Our target is dihydroorotate dehydrogenase: MELSVTTTMQIILCNCPDEQIAEQIARQLLSMQQAACINILPGVRSIYRWQGQIETSVEVAMLIKAPVAQFDAISQTICRLHPYTVPEIIAVPVTQGFLPYLHWVNEECLPNE

We start from this antibody Fv, each chain numbered sequentially: VH: QVQLQESGPGLVKPSETLSLTCTVSGFDIKYNKVHWVRQAPGKGLEWLGVIYNAGWKEYNTPFTSRLTISVDTSKNQFSLKLSSVTAADTAVYYCARAERNPLAHWGQGTLVTVSS VL: EIVLTQSPDFQSVTPKEKVTITCRASQSVWNSLHWYQQKPDQSPKLLIKHASELVSGIPSRFSGSGSGTDFTLTINSLEAEDAATYYCQQHYDSPHTFGQGTKLEIK

A model of the two together, with the target as the first chain:
């Protein structure tokens, strides 16, 4: 039998133009206790359509582990720091996880407000 | 061309509500961040607040109980309301659009005087 | 709240001088600091973004440096038109505070 905390946890995906922006955002999210852990993955190739052209850029991806209740707060922090007009901020629900890890994520973040 | 223009009354009585409008053009109001900044005569710039593209807001701490910033996308307008004004609220009020992060585009400002 | 303290508050300057203005943050703002120029009876104008990036159209005599808590705006050969008040501003945390300003006047 599994006692799931996964209905309360998400992974938020956000791409940044470089590692400096990603680290700045990640450290602010941690200091404000909005997220427990951020993975920063360099060397992401983004391919997208812009003004009728298909373009490629190199970006840095963040995987943000946080309670689902923190989505709006995390989004506000990202929007303050991120240089893009419309930054990518999308979430994937965590359906299962190792319970001690999920418990730790919830303990490291601010209570639901 | 990005343009912002503040408008509102030049004179407001103490204890009343100051209401200002910022009319914008040259950018999509739904996808932009607009800040309000004021400057008392002979004084420095004071950040008041910002409204983000998703509609949430941040206010400077002393103003959280008195200040409301809003947007009307159908009119291309941002609005500021400051309640319970005193002479200390006499200032030139600016709206400004953030481009990436810094305030790249400013309105010309409008002076609001709080006097009996 | 992050307090930005500028130095000096006021400076009387001669054309062609090198002028340095500092901005110190009460806690690290990384490079999330910007510089603005405001001439009398005008709106502020963005000069330097993200501590050191010169805005297009701004003369190359202006430069910015620093990160974290200590930032500097430099005018390498002052011109009479540079008489203005200069402000730093951070966007790292809310409220997005300004420094108190530095007024430069021509002797």
């Amino acid at each position: 039998m599994e006692l799931s905390v996964t209905t309360t946890m998400q992974i938020i995906l956000c791409n940044c133009p470089d590692e400096q922006i990603a680290e700045q955002i990640a450290r602010q999210l941690l200091s404000m206790q909005q997220a427990a852990c951020i993975n920063i993955l360099p060397g992401v190739r983004s391919i997208y359509r812009w003004q009728g052209q298909i373009e490629t850029s190199v970006e840095v991806a963040m995987l943000i582990k946080a309670p689902v209740a923190q989505f709006d707060a995390i989004s506000q922090t990202i929007c303050r720091l991120h240089p893009y007009t419309v930054p990518e901020i999308i979430a994937v629900p965590v359906t299962q996880g190792f319970l001690p890890y999920l418990h730790w994520v919830n303990e490291e973040c601010l209570p639901n407000e | 061309q990005v343009q912002l223009q503040e408008s509102g009354p030049g004179l407001v009585k103490p204890s009343e509500t100051l209401s200002l409008t910022c009319t914008v053009s040259g950018f999509d109001i739904k996808y932009n961040k607009v800040h309000w900044v004021r400057q008392a005569p002979g004084k420095g710039l004071e950040w008041l607040g910002v409204i983000y593209n998703a509609g949430w807001k941040e206010y400077n701490t002393p103003f959280t109980s008195r200040l409301t910033i809003s947007v009307d996308t159908s009119k291309n307008q941002f609005s500021l309301k400051l309640s319970s004004v005193t002479a200390a609220d006499t200032a030139v009020y600016y709206c400004a659009r953030a481009e990436r992060n810094p305030l790249a585009h400013w309105g010309q400002g409008t002076l609001v005087t709080v006097s009996s | 709240e992050i307090v930005l303290t500028q130095s000096p508050d006021f400076q009387s300057v001669t054309p062609k001088e090198k002028v340095t203005i500092t901005c110190r943050a009460s806690q690290s703002v990384w490079n999330s600091l910007h510089w603005y120029q405001q001439k009398p009876d005008q709106s502020p104008k963005l000069l330097i973004k993200h501590a050191s990036e010169l805005v297009s159209g701004i003369p190359s005599r202006f430069s910015g440096s620093g990160s974290g808590t200590d930032f500097t705006l430099t005018i390498n050969s002052l011109e009479a038109e540079d008489a203005a008040t200069y402000y730093c501003q951070q966007h790292y945390d809310s409220p997005h505070t300004f420094g108190q300003g530095t007024k430069l006047e021509i002797k």

Every structure and binding effect here is a computed estimate that experiments would still need to confirm.

We begin with light S32R, which in the calculations appears to compromise binding. The serine, in CDR-L1, hydrogen-bonds to target Q24. Arginine may be too long for that spot, although this variant yields no reliable structure to check.

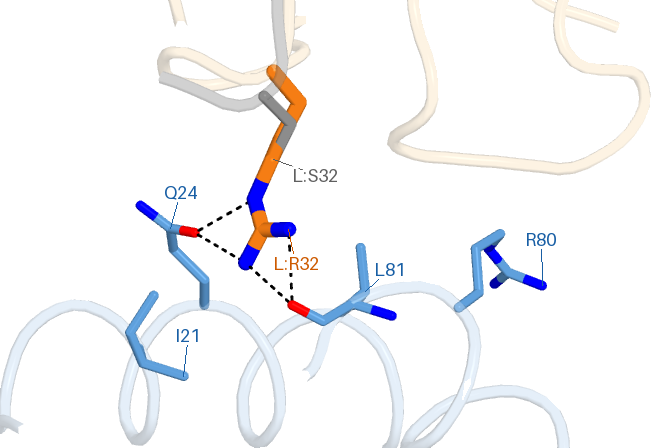
Light S32R near target Q24, R80 and L81, with the old side chain gray, the new one orange and target residues blue. The close-ups each come from a single predicted structure, whose polar contacts are dashed; the text follows the consensus of the predictions, so the two can differ.

In round two, heavy N101V with light W30S/S32H makes predicted binding far weaker. Originally, heavy N101 hydrogen-bonds to the backbone of target L81 and H82, while light W30 lies against target E23, Q24 and R27. Valine's side chain cannot hydrogen-bond, and serine covers little surface, but with no dependable model we cannot divide the blame among the three changes.

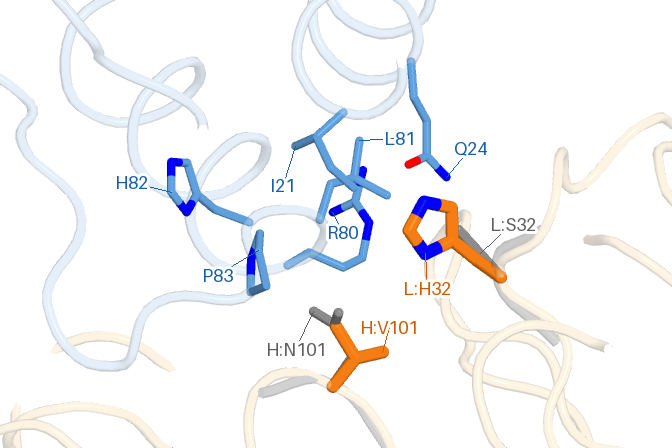
Heavy N101V and light S32H, overlaid on the earlier pose, near target Q24, L81 and H82.

Carrying light S32N/Y92R/S94R, the binder forms a modelled interaction much weaker than that of the current lead, still our starting design. Light Y92, in CDR-L3, rests against target Q24, Q28 and L81, and light S94 just grazes target R80. New arginines near R80 might be repelled, but their placement is uncertain, and light S32 is replaced too.

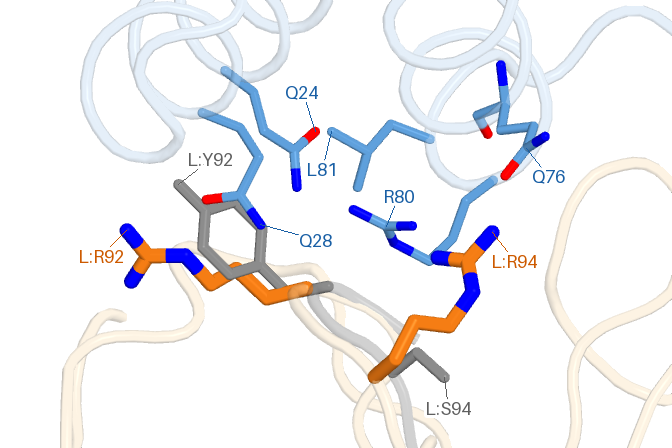
Light Y92R/S94R, overlaid on the earlier pose, near target Q28, R80 and L81.

Engineered into the current lead, heavy E58D is expected to loosen binding. This CDR-H2 glutamate forms a salt bridge with target R80. Aspartate keeps the charge but is one carbon shorter, so reach probably matters, though we get no trustworthy picture of the variant.

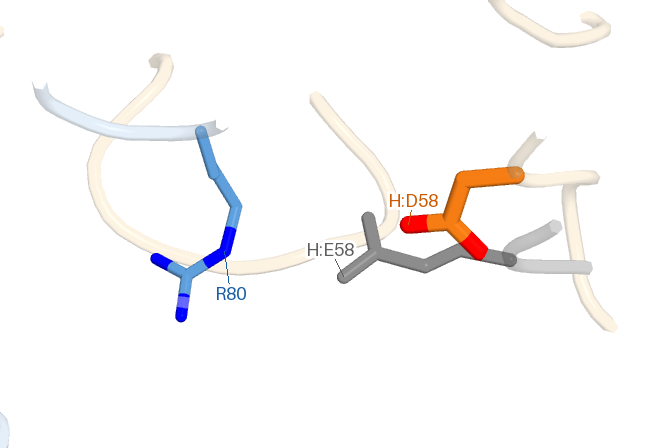
Heavy E58D beside target R80.

Round five is heavy W56F, and by the prediction it appears to boost binding. Tryptophan and phenylalanine both lie against S75, Q76 and C79 on a target helix. The smaller ring may fit more comfortably, but the contacts alone don't explain the gain. We carry this change forward.

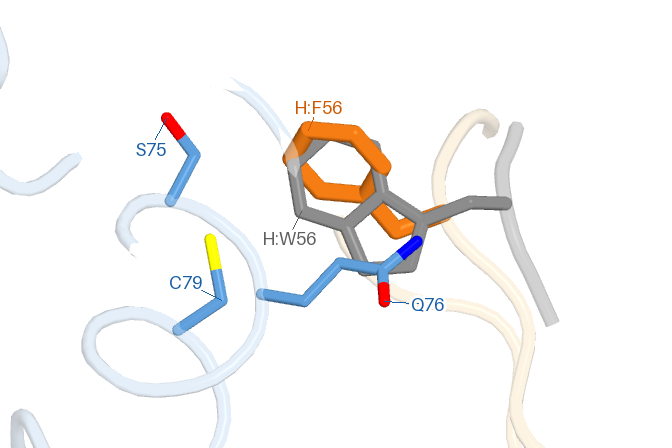
Heavy W56F with target S75, Q76 and C79.

Next, heavy N53A with light H91Q/S94N makes computed binding much weaker than the new lead's. Alanine cannot reproduce the asparagine's hydrogen bond to the backbone of target T85, and glutamine replaces a ring that leans on target L81. The complex is poorly defined, and this round alone can't separate the changes.

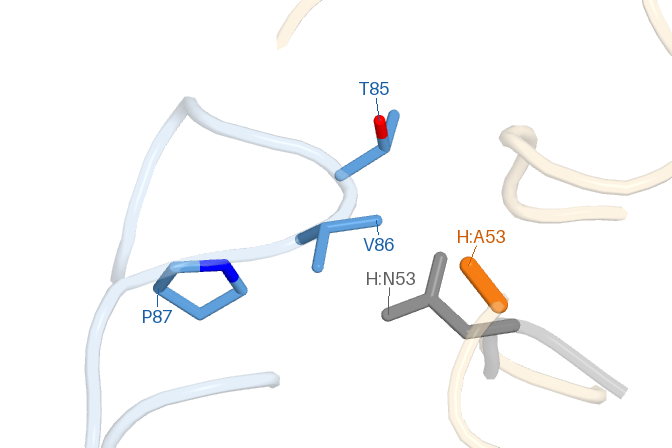
Heavy N53A near target T85, V86 and P87.

With light H91Q alone, the binder's predicted interaction is again far weaker than the current lead's. So this change could account for the previous result, without clearing its companions. A flexible amide may be a poor substitute for histidine's flat ring against target L81, though no firm structure confirms that.

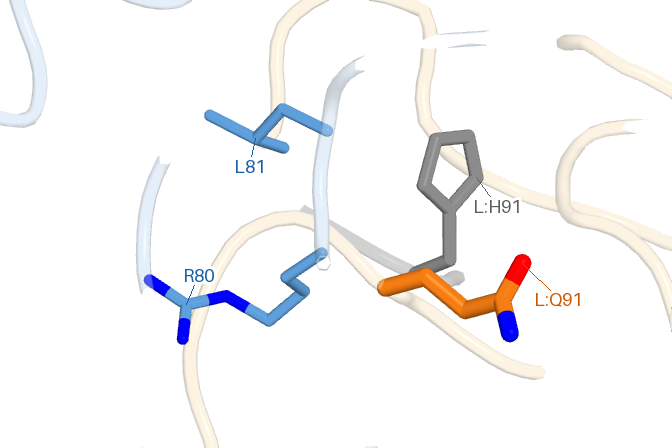
Light H91Q beside target R80 and L81.

Built into the current lead, heavy Y52H sharply loosens modelled binding. The tyrosine, in CDR-H2, covers target C79 and R80. The variant can't be placed reliably, but histidine is smaller and more polar, and presumably covers that patch less well.

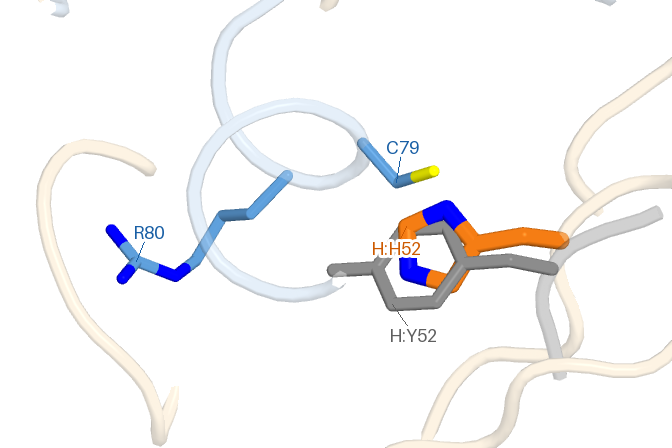
Heavy Y52H with target C79 and R80.

Round nine combines heavy R100E with light Y92T/S94N, and in the calculations it appears to boost binding. Heavy R100, in CDR-H3, rested on target P83, which the glutamate only brushes. Light T92 gives up the tyrosine's packing on target Q24, Q28 and L81 but keeps a backbone hydrogen bond to R80, and light position 94 stays marginal.

The neighbours adjust as well. Light H91 trades packing on target L81 for a hydrogen bond to the R80 backbone, and heavy F56 exchanges contact with target C79 for D72. Perhaps the interface settles better overall. No single change can take the credit, and we keep all three.

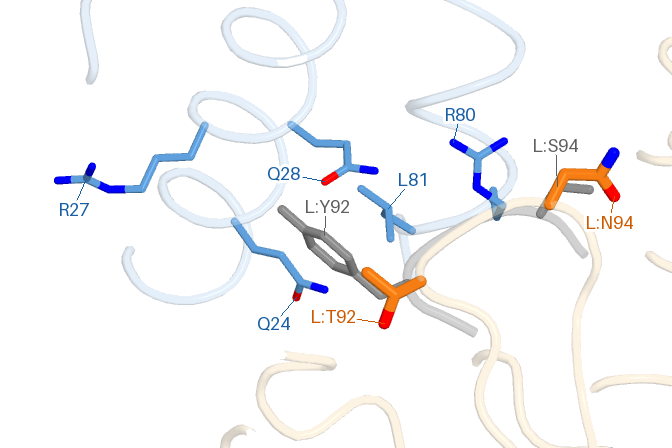
Light Y92T/S94N near target Q24, Q28, R80 and L81.

Now heavy G55R makes predicted binding stronger. The glycine has no steady contact with the target, whereas arginine reaches from CDR-H2 to form a salt bridge with target D72. A long, positive side chain seems well matched to that carboxylate, and it joins the current lead.

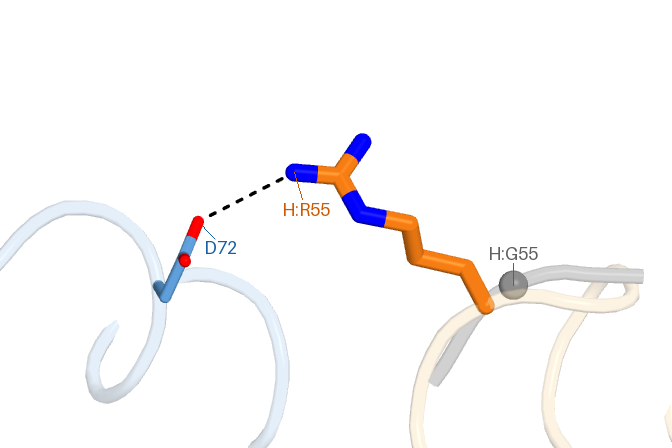
Heavy G55R beside target D72.

Carrying heavy N53P, the binder forms a computed interaction far weaker than the current lead's. The hydrogen bond to the backbone of target T85 disappears, leaving only a glancing contact. Notice that heavy R55 also loses its salt bridge to target D72, which suggests that proline's rigid ring distorts the loop.

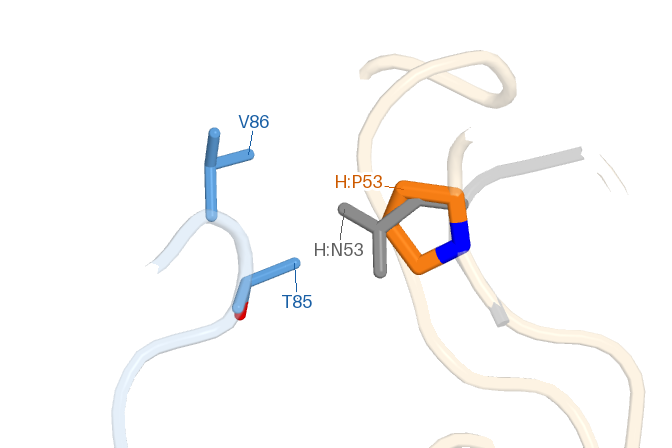
Heavy N53P near target T85 and V86.

Introduced by itself into the current lead, heavy N101V is predicted to loosen binding. The asparagine's hydrogen bonds to the backbone of target L81 and H82 give way to faint contacts along R80 to P83. Heavy K33 gains a bond to the backbone of target Y84, and light N31 to target Q20, but these apparently don't compensate.

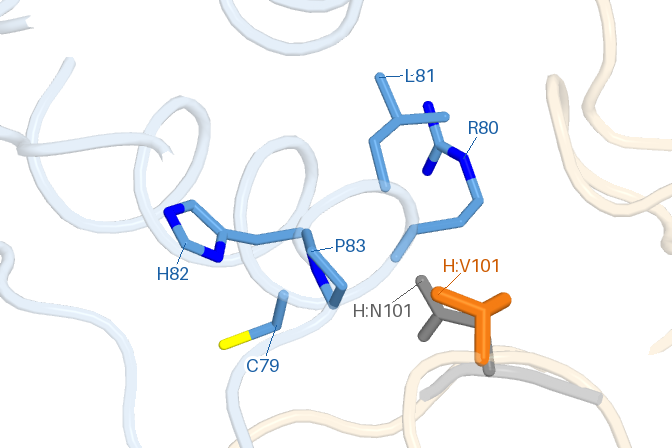
Heavy N101V alongside target C79 through P83.

In round thirteen, the modelling suggests that heavy K33F severely compromises binding. This CDR-H1 lysine donates hydrogen bonds to the backbone of target C79 and H82. A phenyl ring adds bulk and has no such donor, a plausible cause, although the variant's binding mode is unresolved.

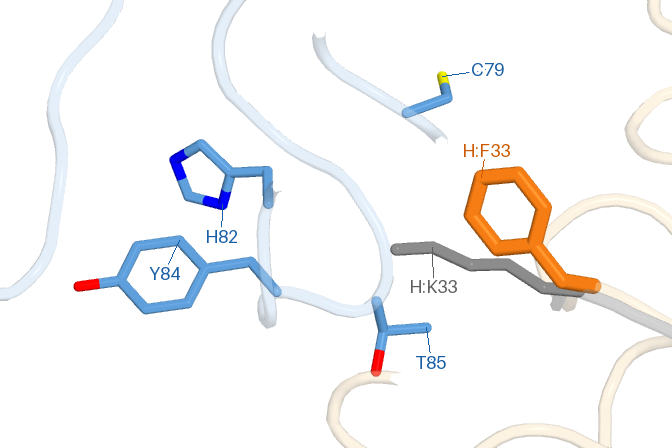
Heavy K33F, overlaid on the earlier pose, near target C79, H82, Y84 and T85.

Light D93N then makes expected binding essentially no different. Aspartate and asparagine each hydrogen-bond to target Q28, so in this lead the polar group seems to matter more than the charge. We stay with aspartate.

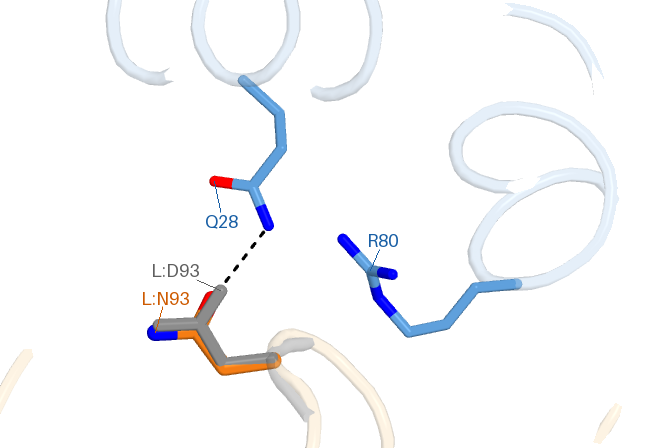
Light D93N with target Q28 and R80.

With heavy Y52L, the binder's modelled interaction is weaker than the current lead's. Leucine still contacts target C79 and R80, but across the interface light H91 loses its hydrogen bond to target R80, and light T92 its bonds to target Q28 and R80. Taken with the histidine result, this suggests that tyrosine's size and shape help seat the whole binder.

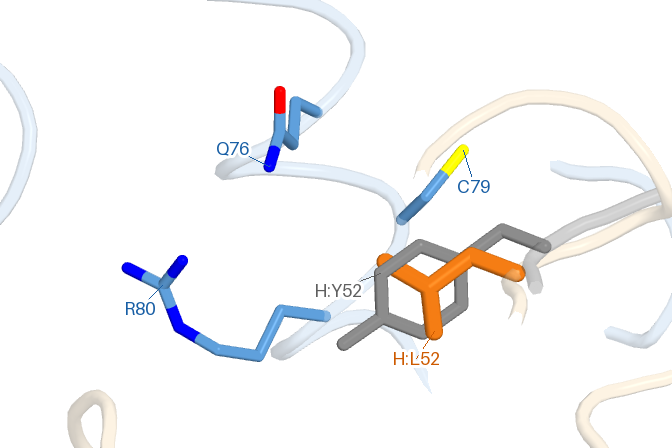
Heavy Y52L near target Q76, C79 and R80.

Placed in the current lead, light T92F roughly preserves predicted binding. The ring restores packing on target Q24, Q28 and L81, and the backbone bond to R80 survives, though the one to Q28 goes. Light D93 gains a salt bridge with target R80, while light H91 swaps its hydrogen bond for packing on target L81. The gains and losses seem to cancel, and threonine stays.

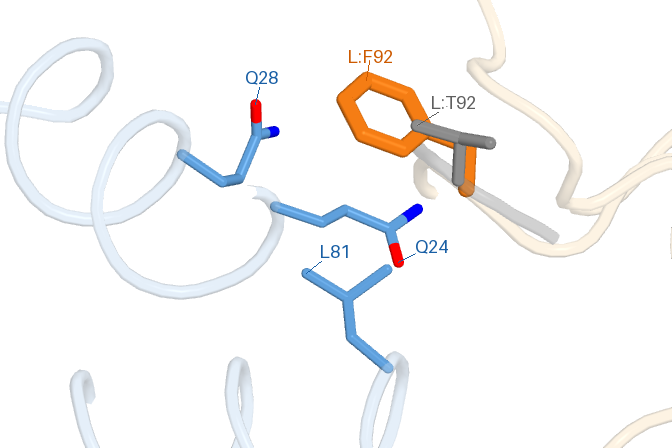
Light T92F with target Q24, Q28 and L81.

Round seventeen brings light H96Y, which by the calculations appears to compromise binding badly. Either ring sits against target R80, but with tyrosine, heavy E58 leaves target Q76 and light T92 loses its backbone bonds to target Q28 and R80. The larger ring may be pushing its surroundings out of position.

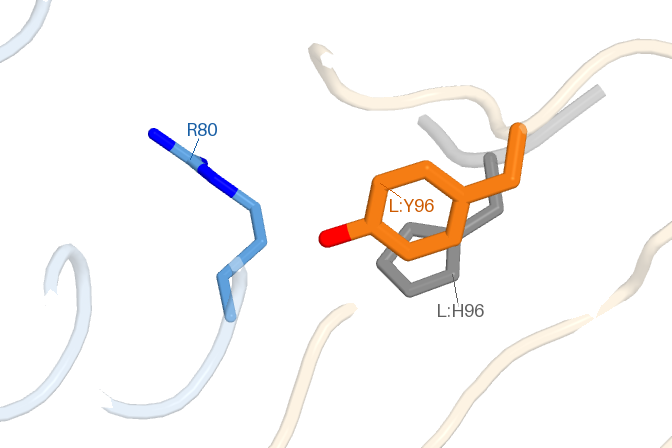
Light H96Y beside target R80.

Light N31Q leaves computed binding about the same. Both amides only skim target Q20, so the extra length seems to buy nothing at this edge of CDR-L1. We keep the asparagine.

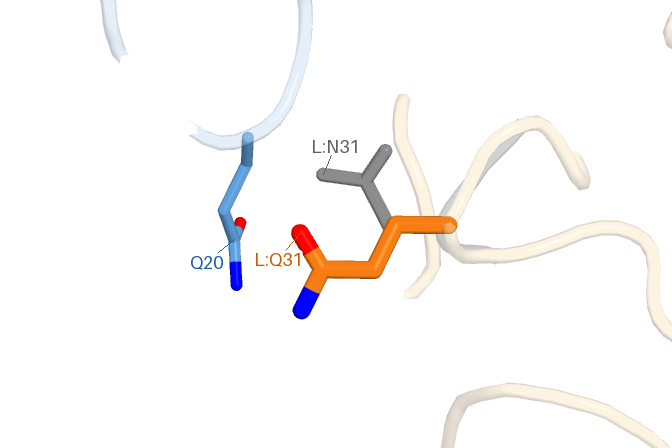
Light N31Q near target Q20.

The best design overall carries heavy G55R/W56F/R100E and light Y92T/S94N, and is predicted to bind far better than the start, with a confidently modelled interface: VH: QVQLQESGPGLVKPSETLSLTCTVSGFDIKYNKVHWVRQAPGKGLEWLGVIYNARFKEYNTPFTSRLTISVDTSKNQFSLKLSSVTAADTAVYYCARAEENPLAHWGQGTLVTVSS VL: EIVLTQSPDFQSVTPKEKVTITCRASQSVWNSLHWYQQKPDQSPKLLIKHASELVSGIPSRFSGSGSGTDFTLTINSLEAEDAATYYCQQHTDNPHTFGQGTKLEIK

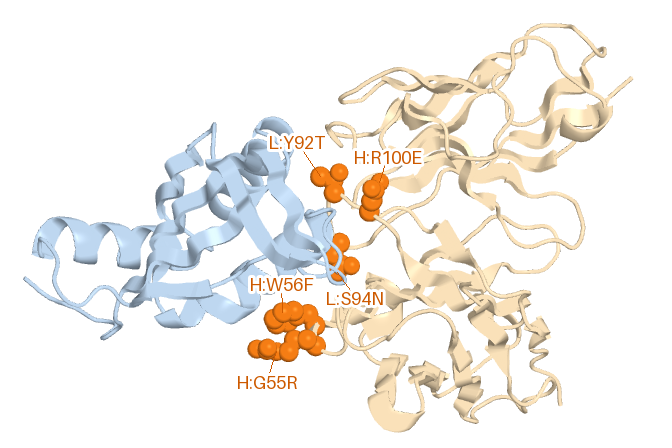
The final complex, with the target pale blue, the binder pale orange and side chains that differ from the start as orange spheres.

So what does this target want? The predictions favor a close fit around target C79, R80 and L81, supplied by tyrosine at heavy 52, the full reach of glutamate at heavy 58, and histidines at light 91 and 96. They favor hydrogen-bonding side chains at heavy K33, N53 and N101 for the target backbone between C79 and T85. Along the target helix, they prefer phenylalanine to tryptophan at heavy 56, with arginine at heavy 55 to meet target D72.

Near target Q24, they favor keeping the small serine at light 32, and perhaps light W30, which is never changed alone. There is more freedom at light 92, where threonine and phenylalanine both keep the backbone bond to target R80, and for similar polar residues at light 31 and 93. What the predictions warn against is proline at heavy 53, hydrophobic replacements for the side chains that bond to the target backbone, and shortening or enlarging the ones that closely surround target R80.